# Tuning a nanobody against a bacterial DNA repair protein

The target was a bacterial methylated-DNA--protein-cysteine methyltransferase, or possibly one domain of it, from a family that removes alkyl groups from damaged DNA.

Target sequence: MNSDWLAICATVEAIPRGRVASYGQVAELAGLPGRARLVGRVLSHLPPGSEVPWQRVVNARGEISLPDDAGARQRRLLEREGVSFSASGKIDMRRFGVLA

Starting nanobody (VHH): QVQLVESGGGLVQAGGSLRLSCTASGRTDSILLMAWFRQAPGKEREFLATVVWGSDNTYYMDSVKGRFTISRDKGKNTVYLQMDSLKPEDTAVYYCTARVSWTNKANYWGQGTQVTVSS

Computed backbone of the complex, before any changes:
Amino acid sequence: MNSDWLAICATVEAIPRGRVASYGQVAELAGLPGRARLVGRVLSHLPPGSEVPWQRVVNARGEISLPDDAGARQRRLLEREGVSFSASGKIDMRRFGVLA
Amino acid sequence: QVQLVESGGGLVQAGGSLRLSCTASGRTDSILLMAWFRQAPGKEREFLATVVWGSDNTYYMDSVKGRFTISRDKGKNTVYLQMDSLKPEDTAVYYCTARVSWTNKANYWGQGTQVTVSS
Repeated sequence: MNSDWLAICATVEAIPRGRVASYGQVAELAGLPGRARLVGRVLSHLPPGSEVPWQRVVNARGEISLPDDAGARQRRLLEREGVSFSASGKIDMRRFGVLA
Repeated sequence: QVQLVESGGGLVQAGGSLRLSCTASGRTDSILLMAWFRQAPGKEREFLATVVWGSDNTYYMDSVKGRFTISRDKGKNTVYLQMDSLKPEDTAVYYCTARVSWTNKANYWGQGTQVTVSS
């Protein structure tokens, strides 16, 4: 694994349970400003059984970017952590974001 | 806001061990990650290992995995790097870093400590 991969995983681990961060926020804290797409790539290629809390990463609008079953699973995991979604499927980033 | 002081560097023969320490002071209540880097003469700074402060989970580069161990003592605001089976190519200045904010400008570095491994 290269250093970018490890930095992203460690940064995602730093997101507290019940909180979320955007792909861009993870990239910046990992020392990779502007590399939000790389964050998404790393999280989509996590090995089976990884304990990296990938579910805590959403887009900047507080929306789940993953389609279909993967998106539904992410939502369930976040709801178990106490994160609420609006009727439109958005997370209130002022309430649940890492900067809140 | 946060100061980092490394210690424990020195001269050691190949095959030997050293333990580096890095103590954080100041506004330490918001530490997210602590990590070790090194820089050999004429080379780029190299990431080695990190510990997630809240969970105590660790991540290592393959080059040091199995030989180096990162650990932390939250009560002392201290991160350690236990270095075993040292090789001459481990000779470098070793740096401690800390992340204390969800912005890219809240990254702090220590002054570095020299490790020299003789053959």

The site was mostly helical, taking in target residues S3 to A14 and Q25 to A30, with loop residues such as I15, A21, V98 and L99 alongside. It was largely nonpolar, with two acidic side chains, E13 and E28. Numbering runs sequentially along each chain and follows no antibody scheme.

All structures and binding outcomes here were computed, not measured. A script chose the mutations, and each variant was built on and compared with the baseline, the best design up to that point.

## 1. R99→W and W102→L

Together, the CDR3 mutations R99→W and W102→L were about neutral by the score, so the baseline stayed. The binder's R99 had hydrogen-bonded to the backbone of target L29, while W102 had nestled among target T11, A14, I15, A21, L29, V98 and L99. The smaller L102 only grazed target L99, and W99 lost the hydrogen bond but lay against target T11 and L29. The new tryptophan may have partly compensated for the old one.

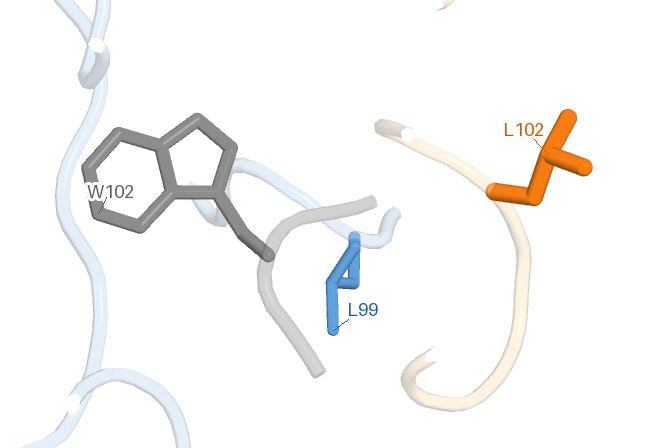
W102→L near target L99, with the old binder laid onto the new pose, the old side chain gray, the new one orange and target residues blue. Each close-up shows one of several predicted models, with close polar atoms joined by dashes; a bond that most other predictions lack is treated as absent in the text.

## 2. L32→I and Y59→F

Combining L32→I in CDR1 with Y59→F in CDR2 gave a poorer predicted binder. The binder's L32 had touched target L29, and Y59 had covered target L6, C9, A10 and E13. The variant could not be placed reliably, so it was unclear whether the altered branching or the missing hydroxyl mattered more.

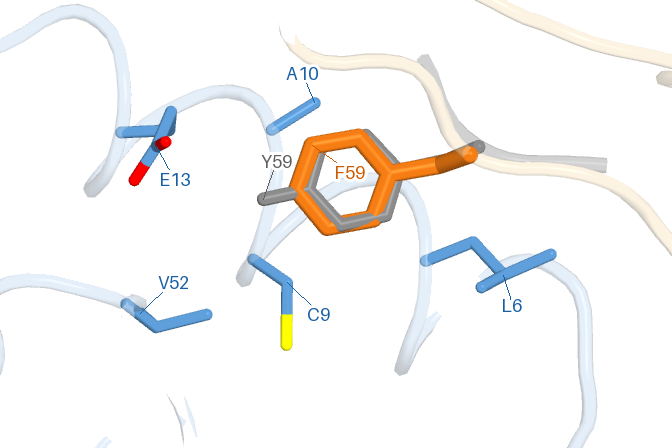
Y59→F with target L6, C9, A10, E13 and V52.

## 3. N57→D and R99→T

N57→D with R99→T was computed to be unfavorable, and no dependable pose emerged. In CDR2, N57 had hydrogen-bonded to target E13, where aspartate would set one negative charge beside another. Threonine was also probably too short to reach the target's L29 backbone as arginine had. Either could have hurt.

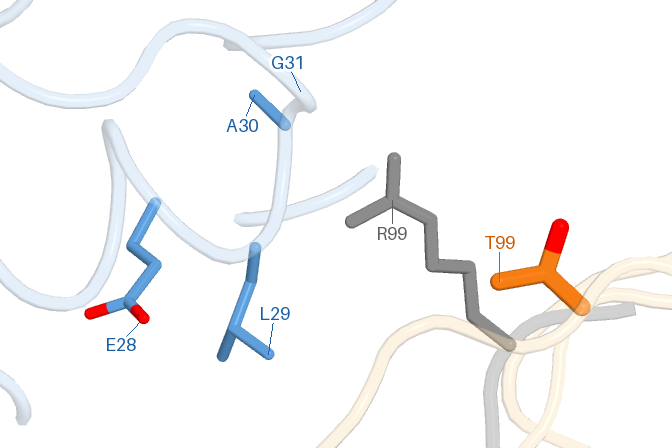
R99→T with target E28, L29, A30 and G31.

## 4. V52→G and W102→F

The variant carrying V52→G and W102→F was inferior by the score, and its placement was uncertain. The binder's V52, in CDR2, had rested on target A10, E13 and A14. Glycine removed that side chain, while phenylalanine offered less surface than tryptophan, so both mutations may have thinned the nonpolar packing.

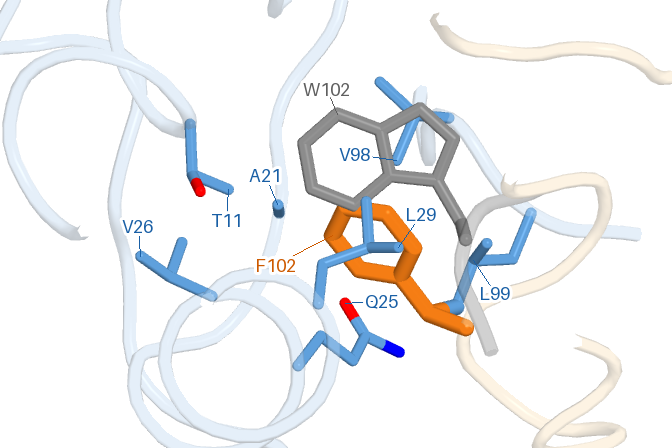
W102→F with target T11, A21, Q25, V26, L29, V98 and L99.

## 5. T50→M and W102→L

Pairing T50→M in CDR2 with W102→L produced a poorer predicted binder with no trustworthy pose. The binder's T50 had only brushed target A10, and methionine may not have fitted there. Unlike in variant 1, there was also no new tryptophan to offset the loss of W102.

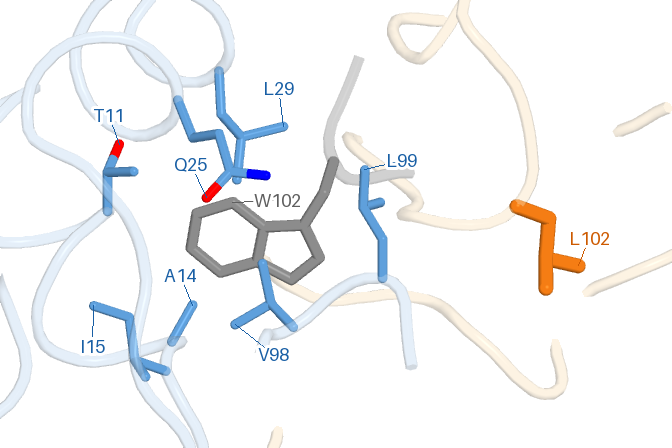
W102→L with target T11, A14, I15, Q25, L29, V98 and L99, the variant laid onto the earlier design's pose.

## 6. Y59→N

On its own, Y59→N was computed to be unfavorable and left the pose unresolved. The tyrosine had stretched along the target helix from L6 to E13. A short, polar asparagine probably could not cover that mostly nonpolar strip.

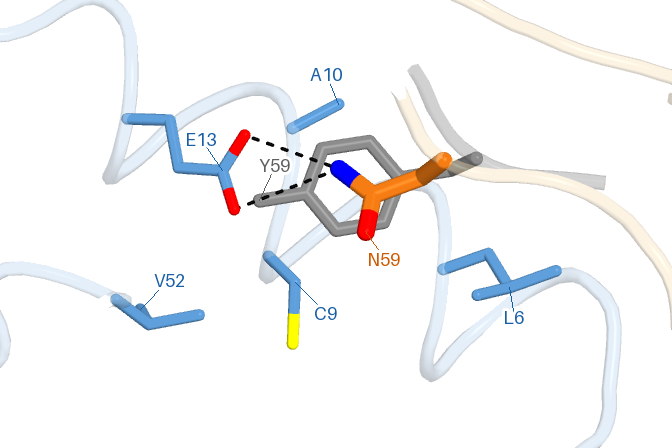
Y59→N with target L6, C9, A10, E13 and V52.

## 7. L33→I

The single CDR1 mutation L33→I was far superior by the score and became the baseline. Leucine had contacted only target A10, whereas isoleucine reached A10, T11 and A14. The two are the same size, so the gain likely came from shape, with branching nearer the backbone suiting this helix face. Elsewhere, the binder's K105 gained packing and a salt bridge with target E28, while Y59 no longer packed against target E13 but was hydrogen-bonded to it.

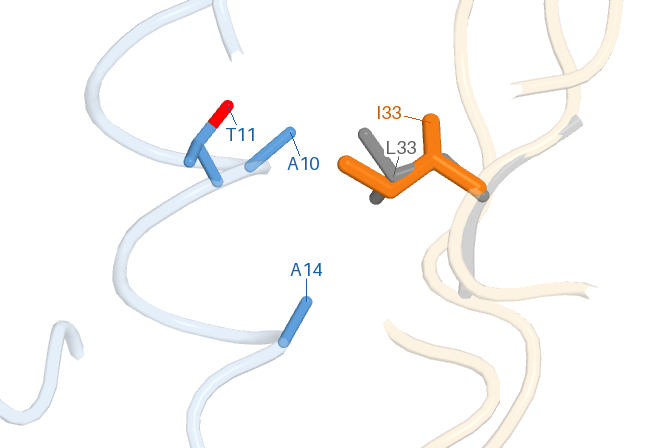
L33→I with target A10, T11 and A14.

## 8. T103→P

T103→P in CDR3 made a much poorer predicted binder, with no reliable placement. Threonine had leaned on target L99. Proline restricts the backbone and lacks an amide hydrogen, so it may have distorted the loop holding the neighboring W102.

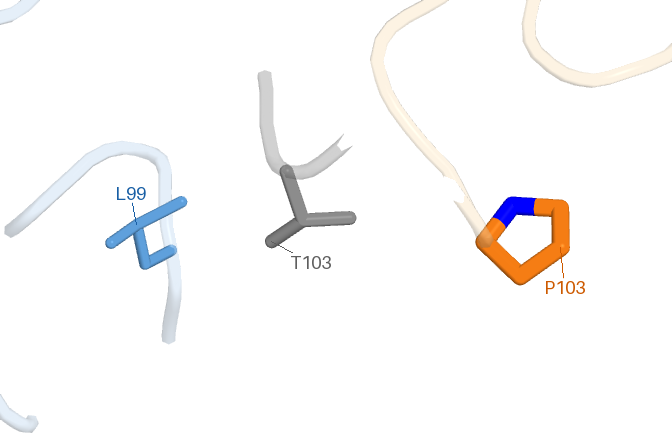
T103→P near target L99, the variant laid onto the earlier design's pose.

## 9. Y59→V and R99→F

Y59→V plus R99→F was computed to be strongly unfavorable, and the pose became doubtful. Neither new side chain could form the hydrogen bond its predecessor had made, to target E13 and the target's L29 backbone respectively. Valine was also much smaller than the ring that had covered target L6, C9 and A10.

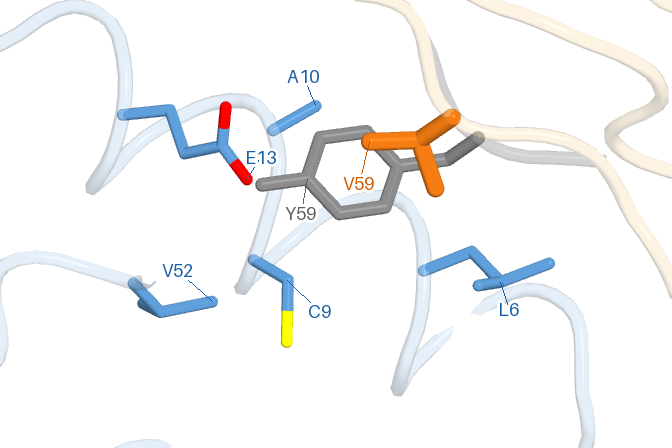
Y59→V with target L6, C9, A10, E13 and V52.

## 10. V52→N and K105→H

With V52→N and K105→H, the design was far inferior by the score and lacked a dependable pose. Asparagine brought a polar amide to the spot facing target A10 and A14. Histidine, shorter than lysine and mostly neutral, was unlikely to preserve the salt bridge to target E28. Their effects could not be separated.

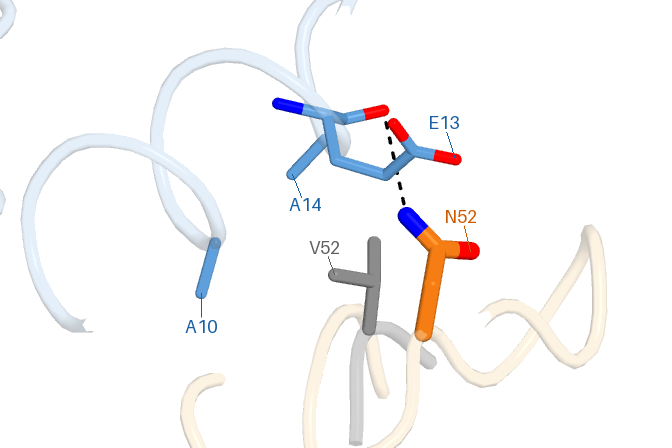
Binder V52→N with target A10, E13 and A14.

## 11. R99→K and A106→K

The CDR3 pair R99→K and A106→K yielded a better predicted binder, and both were carried forward. Like arginine, K99 packed against target L29 and hydrogen-bonded to its backbone. Position 106 had no consistent target contact before or after, and the binder's L32 lost touch with target L29. These contacts did not explain the gain.

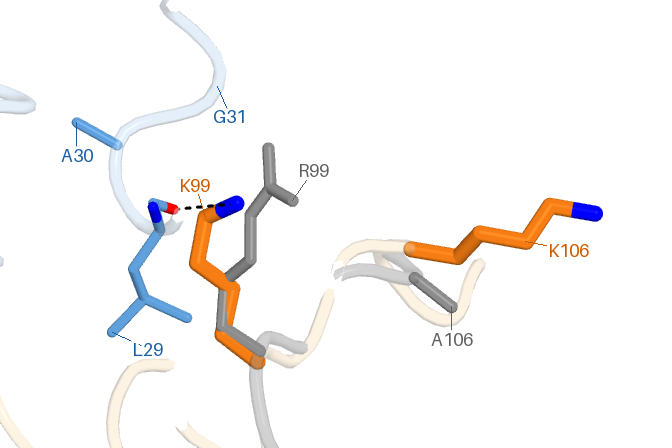
R99→K and A106→K with target L29, A30 and G31.

## 12. S55→A and Y59→P

S55→A with Y59→P was computed to be very unfavorable, and the variant could not be positioned with confidence. Both original CDR2 side chains had hydrogen-bonded to target E13, and neither replacement could. Proline also removed the aromatic ring and may have disturbed the binder's strand.

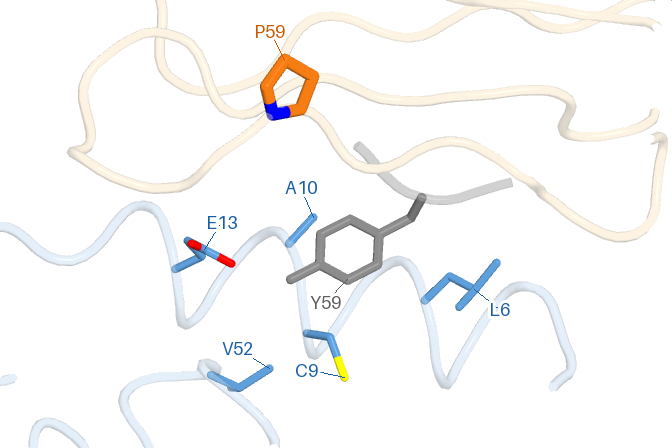
Y59→P with target L6, C9, A10, E13 and V52, the variant laid onto the earlier design's pose.

## 13. I33→V and K105→W

I33→V and K105→W together gave a much poorer predicted binder. Valine, one carbon smaller than isoleucine, lost target T11 and only skimmed A10 and A14. W105 settled against target E28 and L29, where lysine in this baseline had just grazed E28, but the binder's W102 lost target Q25. The added contact at the edge apparently did not make up for looser packing elsewhere.

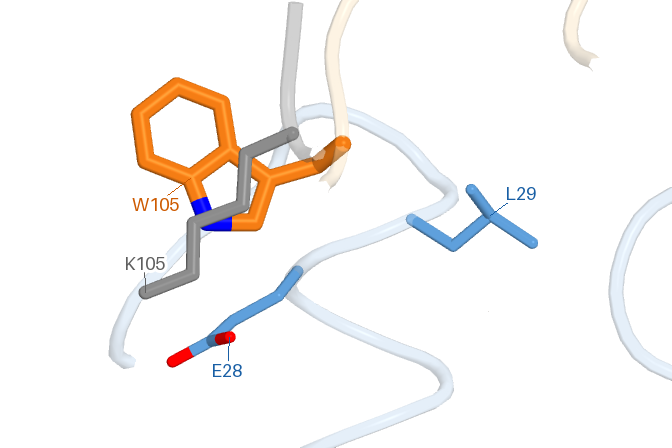
K105→W with target E28 and L29.

## 14. K99→E and K105→F

The combination of K99→E and K105→F was far inferior by the score. E99 still touched target L29 but lost the backbone hydrogen bond, as expected for a carboxylate, which cannot donate one. F105 spread over target Q25, E28 and L29, while the binder's W102 lost target A14. Removing two positive charges near the target's acidic E28 may also have contributed.

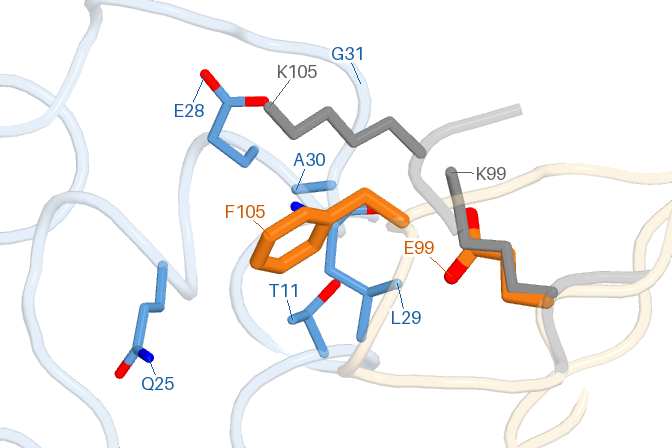
K99→E and K105→F with target T11, Q25, E28, L29, A30 and G31.

## 15. I33→K and W102→L

I33→K alongside W102→L was computed to be strongly unfavorable, with no credible pose. Lysine put a charge where isoleucine had fitted against target A10, T11 and A14. Leucine probably left much of the tryptophan's broad pocket empty, so two nonpolar anchors were altered at once.

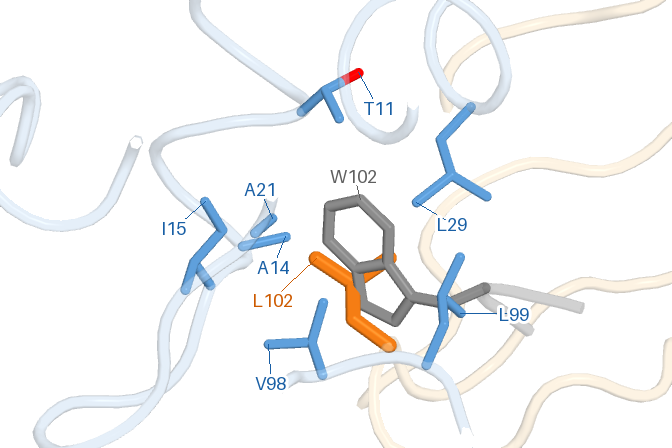
W102→L with target T11, A14, I15, A21, L29, V98 and L99.

## 16. G54→S and T103→A

G54→S in CDR2 with T103→A in CDR3 was superior by the score, and the pair joined the baseline. S54 lightly touched target E13, where glycine had made no lasting contact, and A103 kept only a faint contact with target L99. These small shifts did not account for the gain. They did suggest that proline's problem in variant 8 went beyond losing threonine's packing.

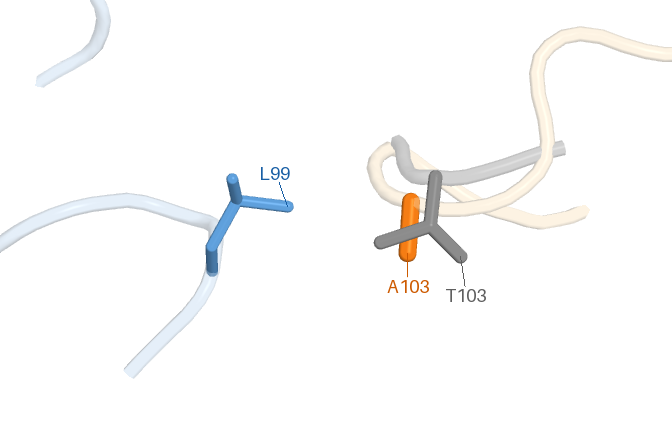
T103→A near target L99.

## 17. I33→W and S55→R

Introducing I33→W and S55→R made a far poorer predicted binder. Despite its bulk, W33 only brushed target A10, T11 and L29. R55 lost serine's hydrogen bond and merely grazed target E13 and E51, although its charge complemented both. The binder's V52 also lost target A14, suggesting that the larger side chains held the surfaces apart.

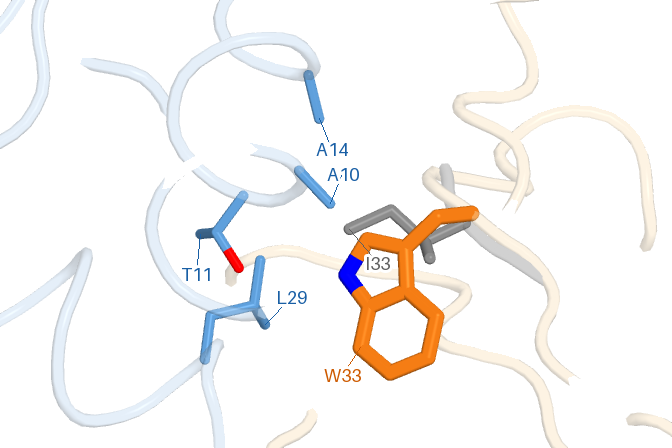
I33→W with target A10, T11, A14 and L29.

## 18. K105→T and N107→E

The CDR3 mutations K105→T and N107→E were computed to be favorable and were kept. K105 had formed a salt bridge with target E28 in this baseline, and threonine traded it for packing against target E28 and L29. Position 107 made no consistent target contact in either form, and the binder's W102 lost target V26. The salt bridge appeared dispensable, but neither mutation could be credited alone.

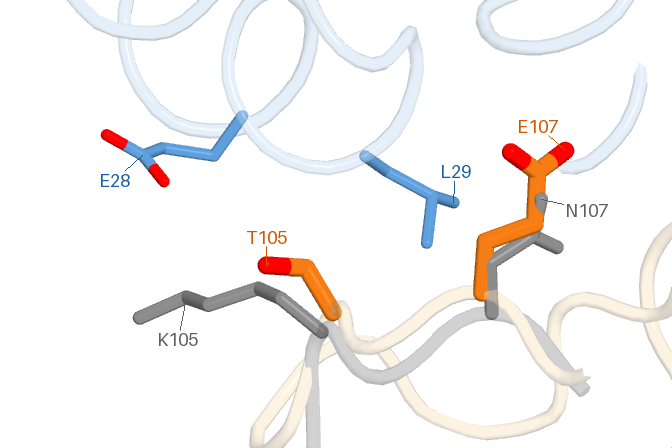
K105→T and N107→E with target E28 and L29.

## The resulting design

Variant 18 was the best overall, a far better predicted binder than the start, with a confidently modelled interface. It carried L33→I, G54→S, R99→K, T103→A, K105→T, A106→K and N107→E.

Final sequence: QVQLVESGGGLVQAGGSLRLSCTASGRTDSILIMAWFRQAPGKEREFLATVVWSSDNTYYMDSVKGRFTISRDKGKNTVYLQMDSLKPEDTAVYYCTAKVSWANTKEYWGQGTQVTVSS

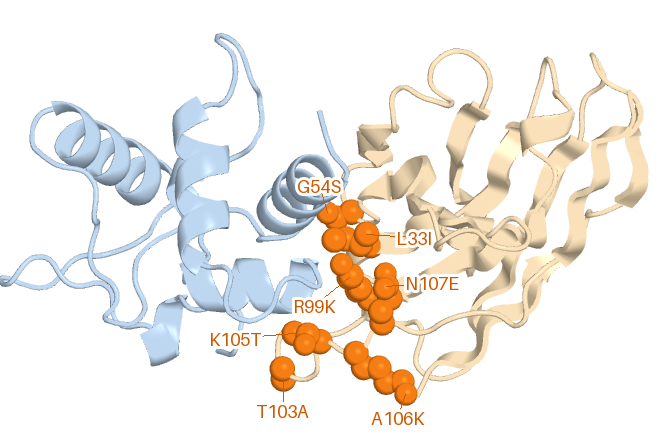
The whole final complex, with the target pale blue, the binder pale orange and side chains that differ from the start as orange spheres.

## What this target wants

The predictions favored close nonpolar packing on the target helix carrying A10, T11 and A14. Isoleucine at binder position 33 gave the only gain traceable to one mutation, while variants with valine, lysine or tryptophan there fared much worse. The binder's V52 and Y59 extended this patch, and framework residues F47 and M61 covered the end near target S3.

Around target E13, the favored design kept neutral hydrogen-bonding side chains at binder positions 55, 57 and 59. Every variant that replaced Y59 fell behind, though only asparagine was tested alone.

In CDR3, the predictions favored tryptophan at 102 for the broad nonpolar pocket, whose loss was tolerated only when W99 came with it. Lysine or arginine at 99 supplied a hydrogen bond to the target's L29 backbone, and small residues sufficed at 103 and 105.

The models argued against proline at 103 and, less firmly because the mutations came in pairs, against shrinking the nonpolar anchors, acidic residues at 57 or 99, and bulky ones at 55 or 105.